Interviewer: The target is a poly A polymerase head domain-containing protein from Bacillales: MQRDNAIEFLGRFTDVEELEMLTVLSGLPSLSAAGPWLAGGAIRRTLIGMELESDFDFFFKNADQLVKFRKDIKSSGAKLINENEHAETYMKRIGSKDRLIQLVKMDFYETPEILLDSFDFSITQLAYDGTDLIFGKYTLWDLPRKKLTLHKLTYGVASMRRLIKYTQQGFTACAGTMKSILEAVVANPDVIQSDVKYVD

The starting nanobody, numbered sequentially along its chain, is: EVQLVESGGGLVQPGGSLRLSCAASGYTVSSNTNGWYRQAPGKGREFVAAITPKGRTAYADSVKGRFTISRDNSKNTVYLQMNSLRAEDTAVYYCAAILQDDPSTRYWGQGTQVTVSS

Designer: Every structure and binding effect described here is computed rather than measured.

Interviewer: The first candidate puts Arg106Trp in the binder's CDR3. What happens?

Designer: Predicted binding is weaker than for the starting design, which remains the reference, meaning the best design so far. Arg106 rests against the target's Leu100. Tryptophan might seem a natural partner for leucine, but this candidate has no reliable binding pose, so its contacts can't explain the loss.

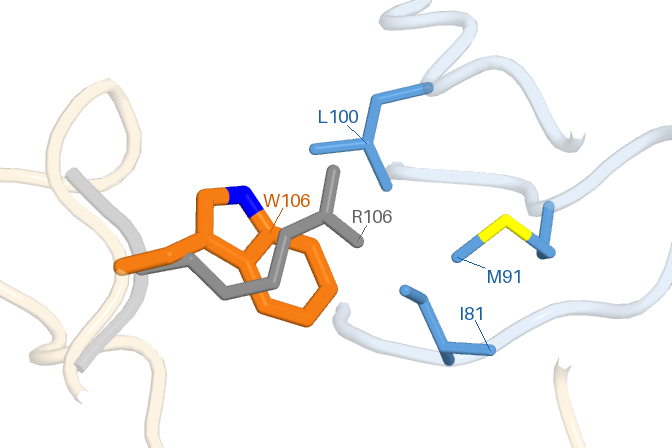
Arg106Trp is overlaid on the reference pose near the target's Ile81, Met91 and Leu100, with the old side chain gray, the new one orange and target residues blue. Here and below, any dashes link polar atoms that lie close in one sampled model; the text goes by what most predictions agree on, which may be fewer bonds.

Interviewer: What about Gln100Ile, in the same loop?

Designer: The predicted effect is negative. The binder's Gln100 hydrogen-bonds to Asn82 on a target strand. Isoleucine's hydrocarbon side chain can't make that bond, which may be why no convincing pose emerges.

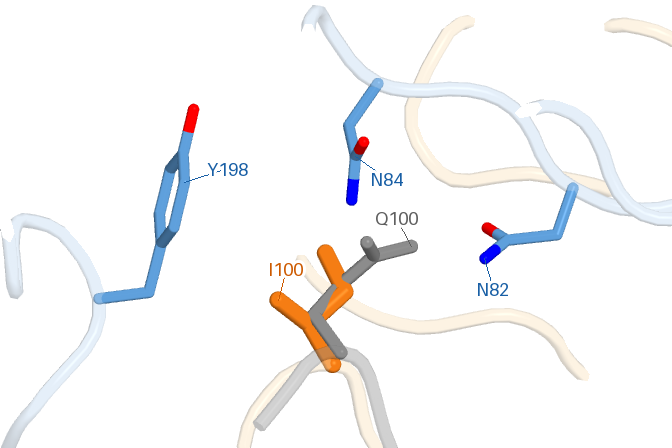
Gln100Ile is overlaid on the reference pose near the target's Asn82, Asn84 and Tyr198.

Interviewer: And Ala58Ser, in CDR2?

Designer: Predicted binding is stronger, and this becomes the reference. Ala58 only grazes the target's Lys79, Leu80 and Ile81, whereas serine hydrogen-bonds to the Leu80 backbone. A hydroxyl probably suits this spot because it reaches a polar backbone group while adding little bulk. Elsewhere, the binder's Phe47 gains packing against target Lys79, and its Pro103 against target Tyr198, while its Thr52 loses packing against target Ile81.

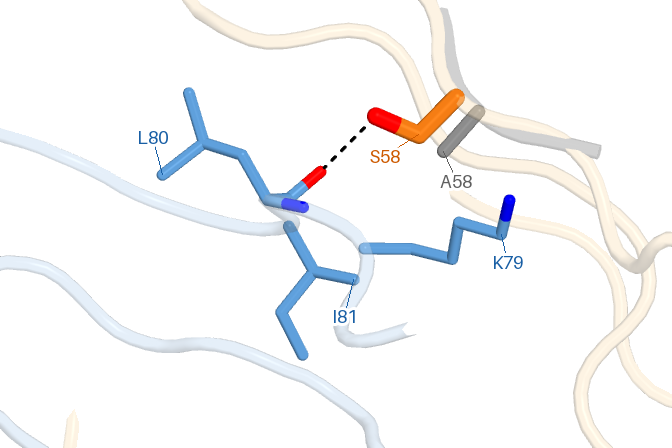
Ala58Ser is shown with the target's Lys79, Leu80 and Ile81.

Interviewer: With Ser58 in place, how does Gln100Thr do?

Designer: It makes predicted binding much weaker. In this reference, Gln100 hydrogen-bonds to both Asn82 and Asn84 of the target, and the threonine candidate can't be placed with confidence. Threonine is polar too, but probably lacks the reach of glutamine's amide, which can both donate and accept hydrogen bonds.

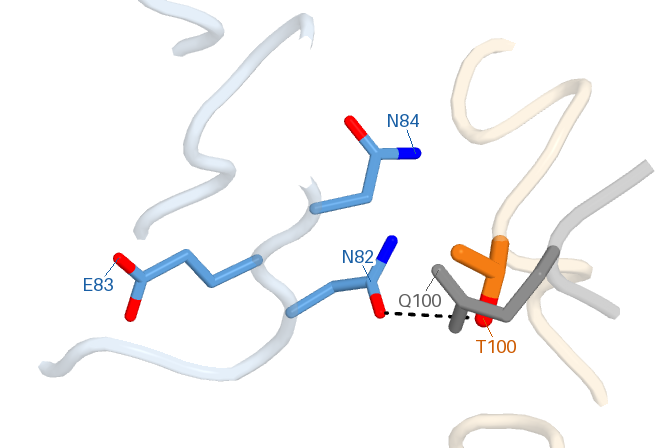
Gln100Thr is shown with the target's Asn82, Glu83 and Asn84.

Interviewer: What does Arg56Leu do in CDR2?

Designer: The predicted effect is strongly negative. Arg56 forms a salt bridge with the target's Glu83, and leucine has no charge to offer that acid. Losing the pair is a plausible cause, though there is no dependable new pose to inspect.

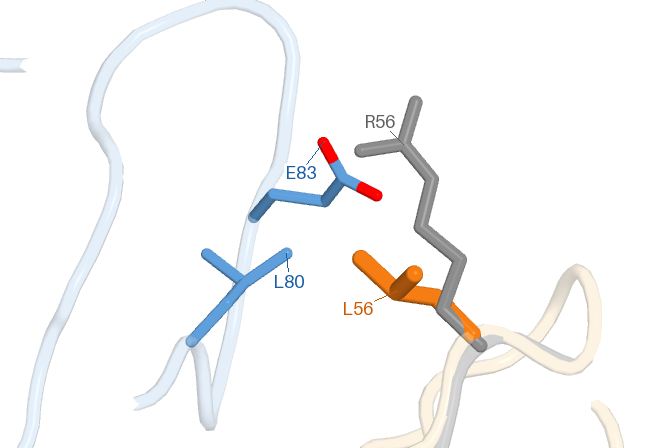
Arg56Leu is overlaid on the reference pose near the target's Leu80 and Glu83.

Interviewer: The next candidate combines Thr52Pro in CDR2 with Asp101Ser and Arg106Tyr in CDR3. How does it fare?

Designer: Predicted binding is far weaker. In the reference, Thr52 brushes the target's Leu80 through Glu83, Asp101 forms a salt bridge with Arg161 on a target helix, and Arg106 now only skims the target's Met91 and Leu100. Serine removes a charge, proline restricts the backbone, and tyrosine swaps a charge for a ring. The resulting pose is uncertain, and no single substitution can be blamed.

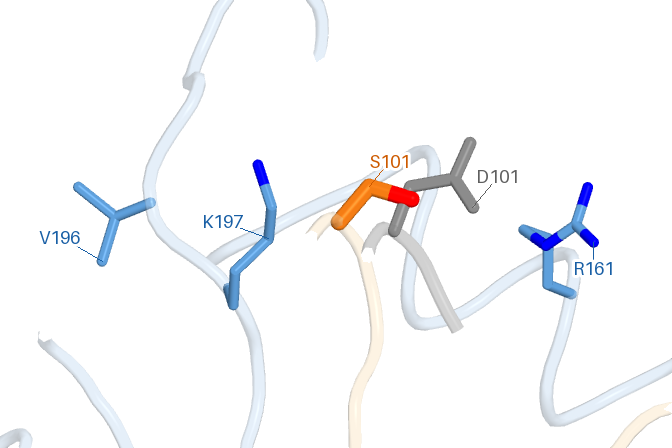
Asp101Ser is shown with the target's Arg161, Val196 and Lys197.

Interviewer: What about Arg106Trp alone, on the reference carrying Ser58?

Designer: This time the predicted effect is positive, and the candidate becomes the reference. Where arginine makes only glancing contact, tryptophan packs against the target's Leu100, and its broad ring plausibly suits that hydrophobic surface. Ser58 is the only sequence difference from the earlier attempt. It may settle the binder in a way that accommodates the ring, so a substitution's value can depend on the rest of the design.

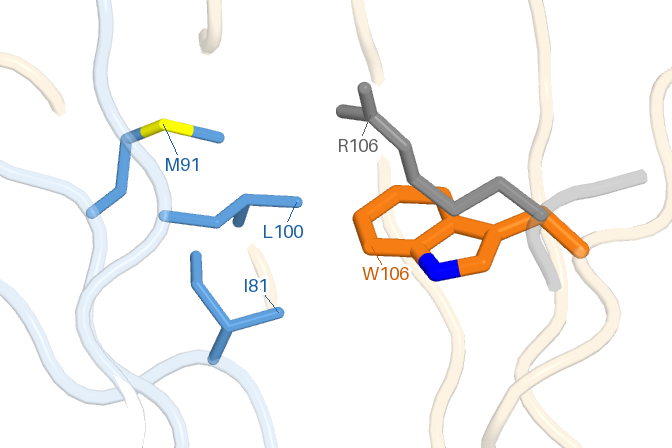
Arg106Trp is shown with the target's Ile81, Met91 and Leu100.

Interviewer: And Gln100Thr, now alongside Trp106?

Designer: Once more, predicted binding is much weaker. Gln100 hydrogen-bonds to the target's Asn82 here, and with threonine no trustworthy pose appears. The shorter side chain seems a poor replacement in either background.

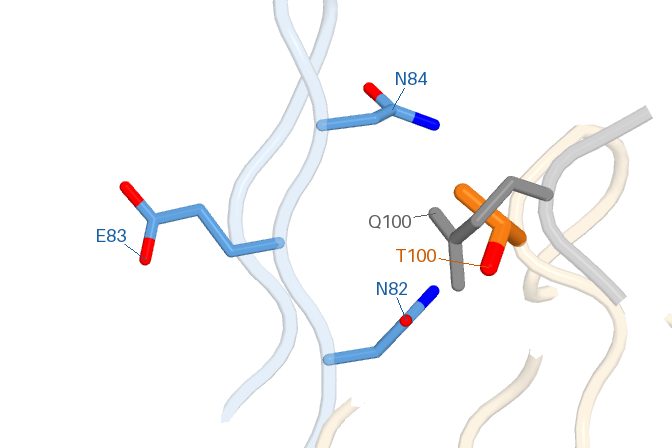
Gln100Thr is shown with the target's Asn82, Glu83 and Asn84.

Interviewer: What comes of Asp101Ala?

Designer: Weaker predicted binding. Asp101 has a backbone hydrogen bond with the target's Arg161 in this reference, while alanine makes no lasting contact. The neighbouring binder residue, Asp102, also stops packing against Arg161. Since alanine has the same backbone groups as aspartate, the effect may be indirect, through the loop's shape.

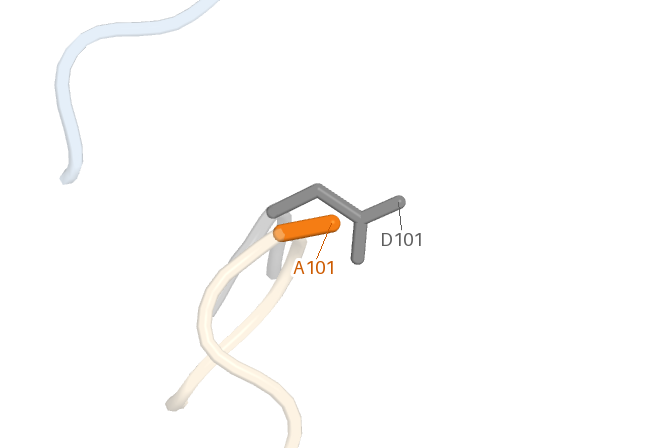
Asp101Ala is shown with no target residue close enough to be drawn.

Interviewer: One position along, how about Asp102Tyr?

Designer: Its predicted effect is negative. Asp102 both packs against the target's Arg161 and forms a salt bridge with it, while tyrosine finds no stable contact. An aromatic ring can stack on arginine, but here it apparently doesn't replace the charge pair.

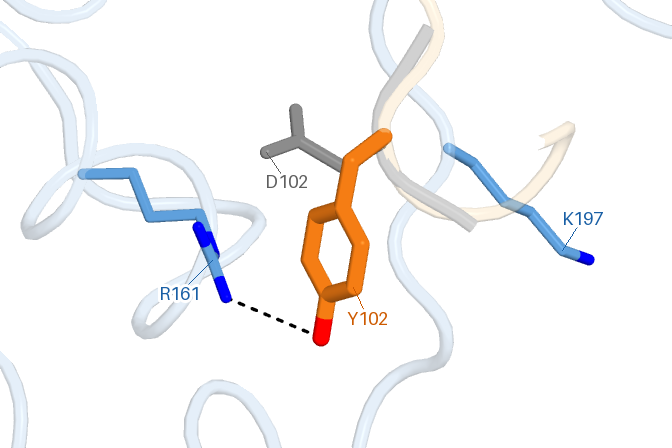
Asp102Tyr is shown with the target's Arg161 and Lys197.

Interviewer: Over in CDR1, what does Thr33Arg do?

Designer: Predicted binding becomes far weaker. Thr33 lies against the target's Asn82 and hydrogen-bonds to it. Arginine is much longer and may not fit so close to the strand, although without a credible pose that crowding is only an inference.

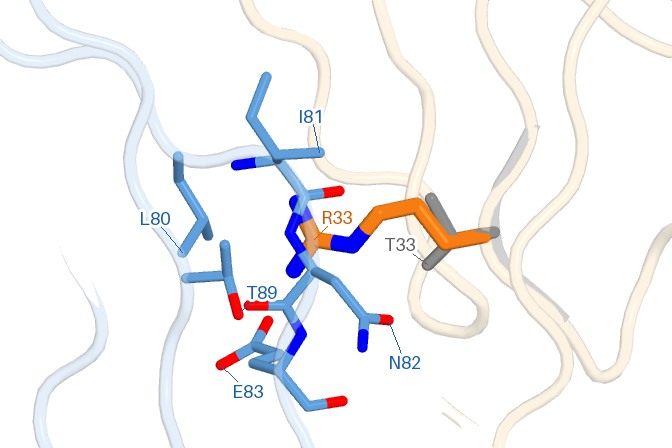
Thr33Arg is overlaid on the reference pose near the target's Leu80, Ile81, Asn82, Glu83 and Thr89.

Interviewer: How does Asp102Glu compare with the reference?

Designer: It gives weaker predicted binding. Glutamate keeps the negative charge, but only brushes the target's Arg161 and Lys197, without aspartate's salt bridge or packing. The extra methylene probably misplaces the carboxylate, suggesting that length matters here as well as charge.

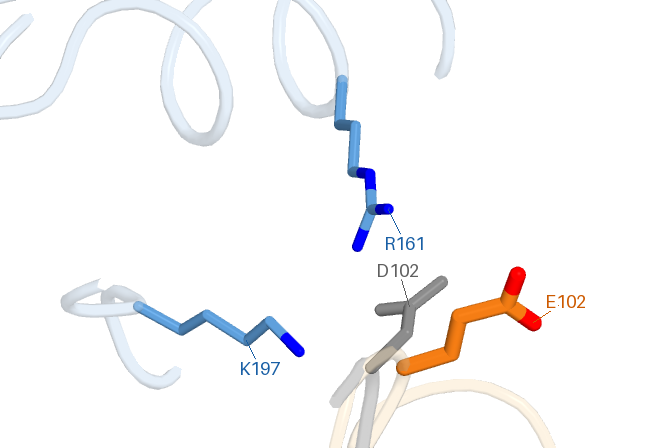
Asp102Glu is shown with the target's Arg161 and Lys197.

Interviewer: And Ile98Val, also in CDR3?

Designer: The predicted effect is large and negative. Ile98 packs against the target's Asn82, which valine, one carbon smaller, hardly reaches. The binder's Asp102 also loses both its packing and its salt bridge with target Arg161. Isoleucine may therefore brace the loop as well as fill space at the interface.

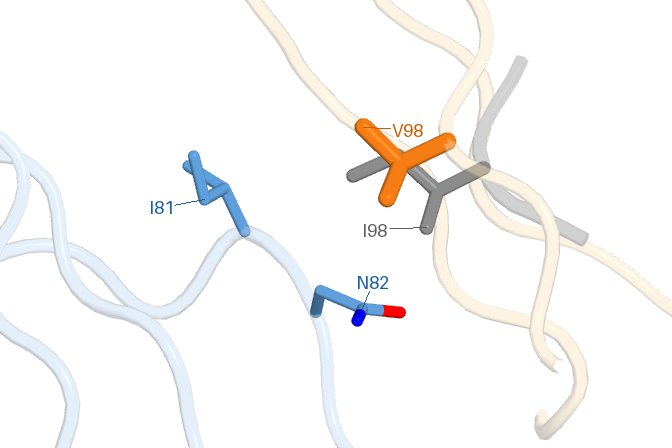
Ile98Val is shown with the target's Ile81 and Asn82.

Interviewer: What happens with Thr33Ser?

Designer: Predicted binding is stronger, making this the new reference. Serine keeps threonine's hydrogen bond and packing with the target's Asn82, and adds a hydrogen bond to the backbone of target Ile81. Dropping the methyl may let the hydroxyl sit more comfortably against the strand. The binder's Thr52 also gains a hydrogen bond to target Glu83, though Asp102 loses its salt bridge to target Arg161.

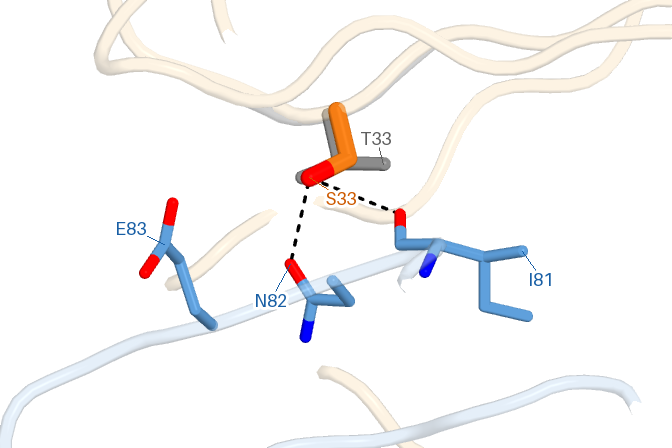
Thr33Ser is shown with the target's Ile81, Asn82 and Glu83.

Interviewer: Next come Pro53Asp and Arg56Lys in CDR2, together with Asp101Thr in CDR3. What is the result?

Designer: Together they have a positive predicted effect, and all three carry forward into the reference. Lys56 keeps the salt bridge to the target's Glu83, without arginine's packing. Asp53, like proline before it, only grazes Glu83. Thr101 has no persistent contact, giving up the backbone hydrogen bond with target Arg161. The hydrogen bonds from Ser33 to the target's Ile81 backbone and from Thr52 to its Glu83 also disappear. These contacts don't explain the gain, and no one substitution can take the credit.

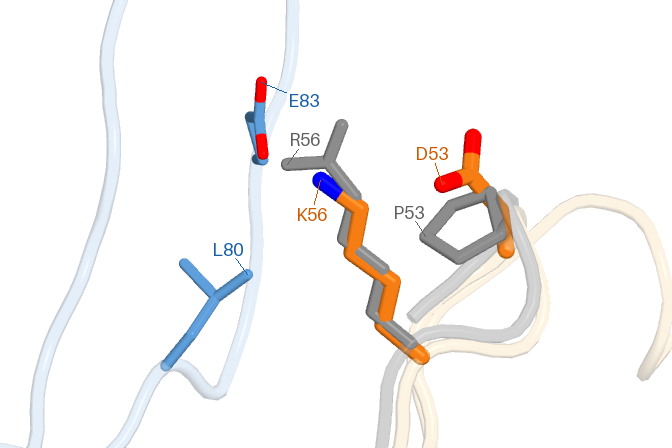
Arg56Lys and Pro53Asp are shown with the target's Leu80 and Glu83.

Interviewer: What about Gln100Leu on that design?

Designer: Predicted binding is weaker. Glutamine hydrogen-bonds to the target's Asn82 and Asn84, whereas leucine makes only faint contact with those two and Glu83. Taken with the isoleucine and threonine results, this suggests the position needs both reach and a polar tip.

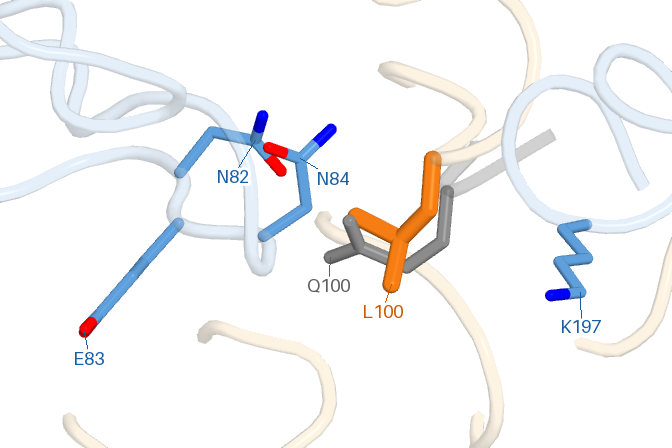
Gln100Leu is shown with the target's Asn82, Glu83, Asn84 and Lys197.

Interviewer: And Ser33Gly, Thr52Gln and Thr101Ala together?

Designer: The predicted effect is strongly negative, so the reference stands. Ser33 packs against and hydrogen-bonds to the target's Asn82, Thr52 rests on its Leu80, and Thr101 has no regular partner. Glycine removes the hydroxyl, and glutamine puts a longer side chain beside the strand. Either could matter, but the pose is unreliable and the three effects can't be separated.

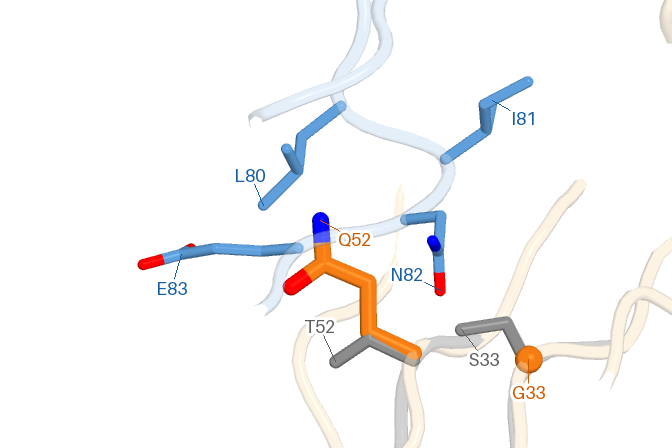
Thr52Gln and Ser33Gly are overlaid on the reference pose near the target's Leu80, Ile81, Asn82 and Glu83.

Interviewer: Which design is best overall?

Designer: The one carrying Thr33Ser, Pro53Asp, Arg56Lys, Ala58Ser, Asp101Thr and Arg106Trp. Its predicted binding is far stronger than the starting design's, and its interface is modelled with confidence. The sequence is: EVQLVESGGGLVQPGGSLRLSCAASGYTVSSNSNGWYRQAPGKGREFVAAITDKGKTSYADSVKGRFTISRDNSKNTVYLQMNSLRAEDTAVYYCAAILQTDPSTWYWGQGTQVTVSS

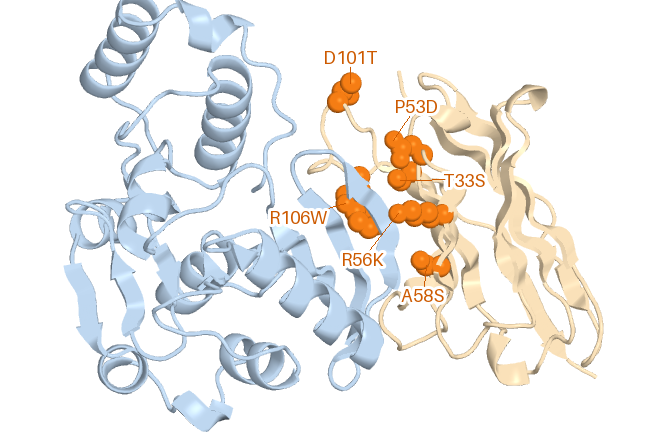
The whole final complex is shown with the target pale blue, the binder pale orange and the side chains that differ from the start as orange spheres.

Interviewer: So what does this target want from a binder?

Designer: The predictions favor a close fit along the target's Lys79 to Asn84 stretch. That means small hydroxyl side chains at binder positions 33 and 58, bonding to Asn82 and the Leu80 backbone, with glutamine at 100 reaching Asn82 and Asn84, and isoleucine at 98 packed against Asn82.

They also favor complementary charges: a positive residue at binder position 56 for the target's Glu83, and aspartate at 102 for its Arg161, a salt bridge present again in the final model. The framework's Asp61 pairs with target Lys79, though it is never varied.

For the target's hydrophobic Ile81, Met91 and Leu100, the best design offers Trp106, favored only once Ser58 is present, along with the unchanged Tyr37, Phe47 and Ala50. The binder's Thr52 covers target Leu80, and Phe47 adds a backbone hydrogen bond with target Asp98.

In the binder, the predictions argue against a long, charged side chain at 33, leucine at 56, a hydrophobic or shorter replacement at 100, and tyrosine at 102. Even conservative swaps need care, since valine at 98 and glutamate at 102 each differ from the favored residue by one carbon, and both weaken predicted binding.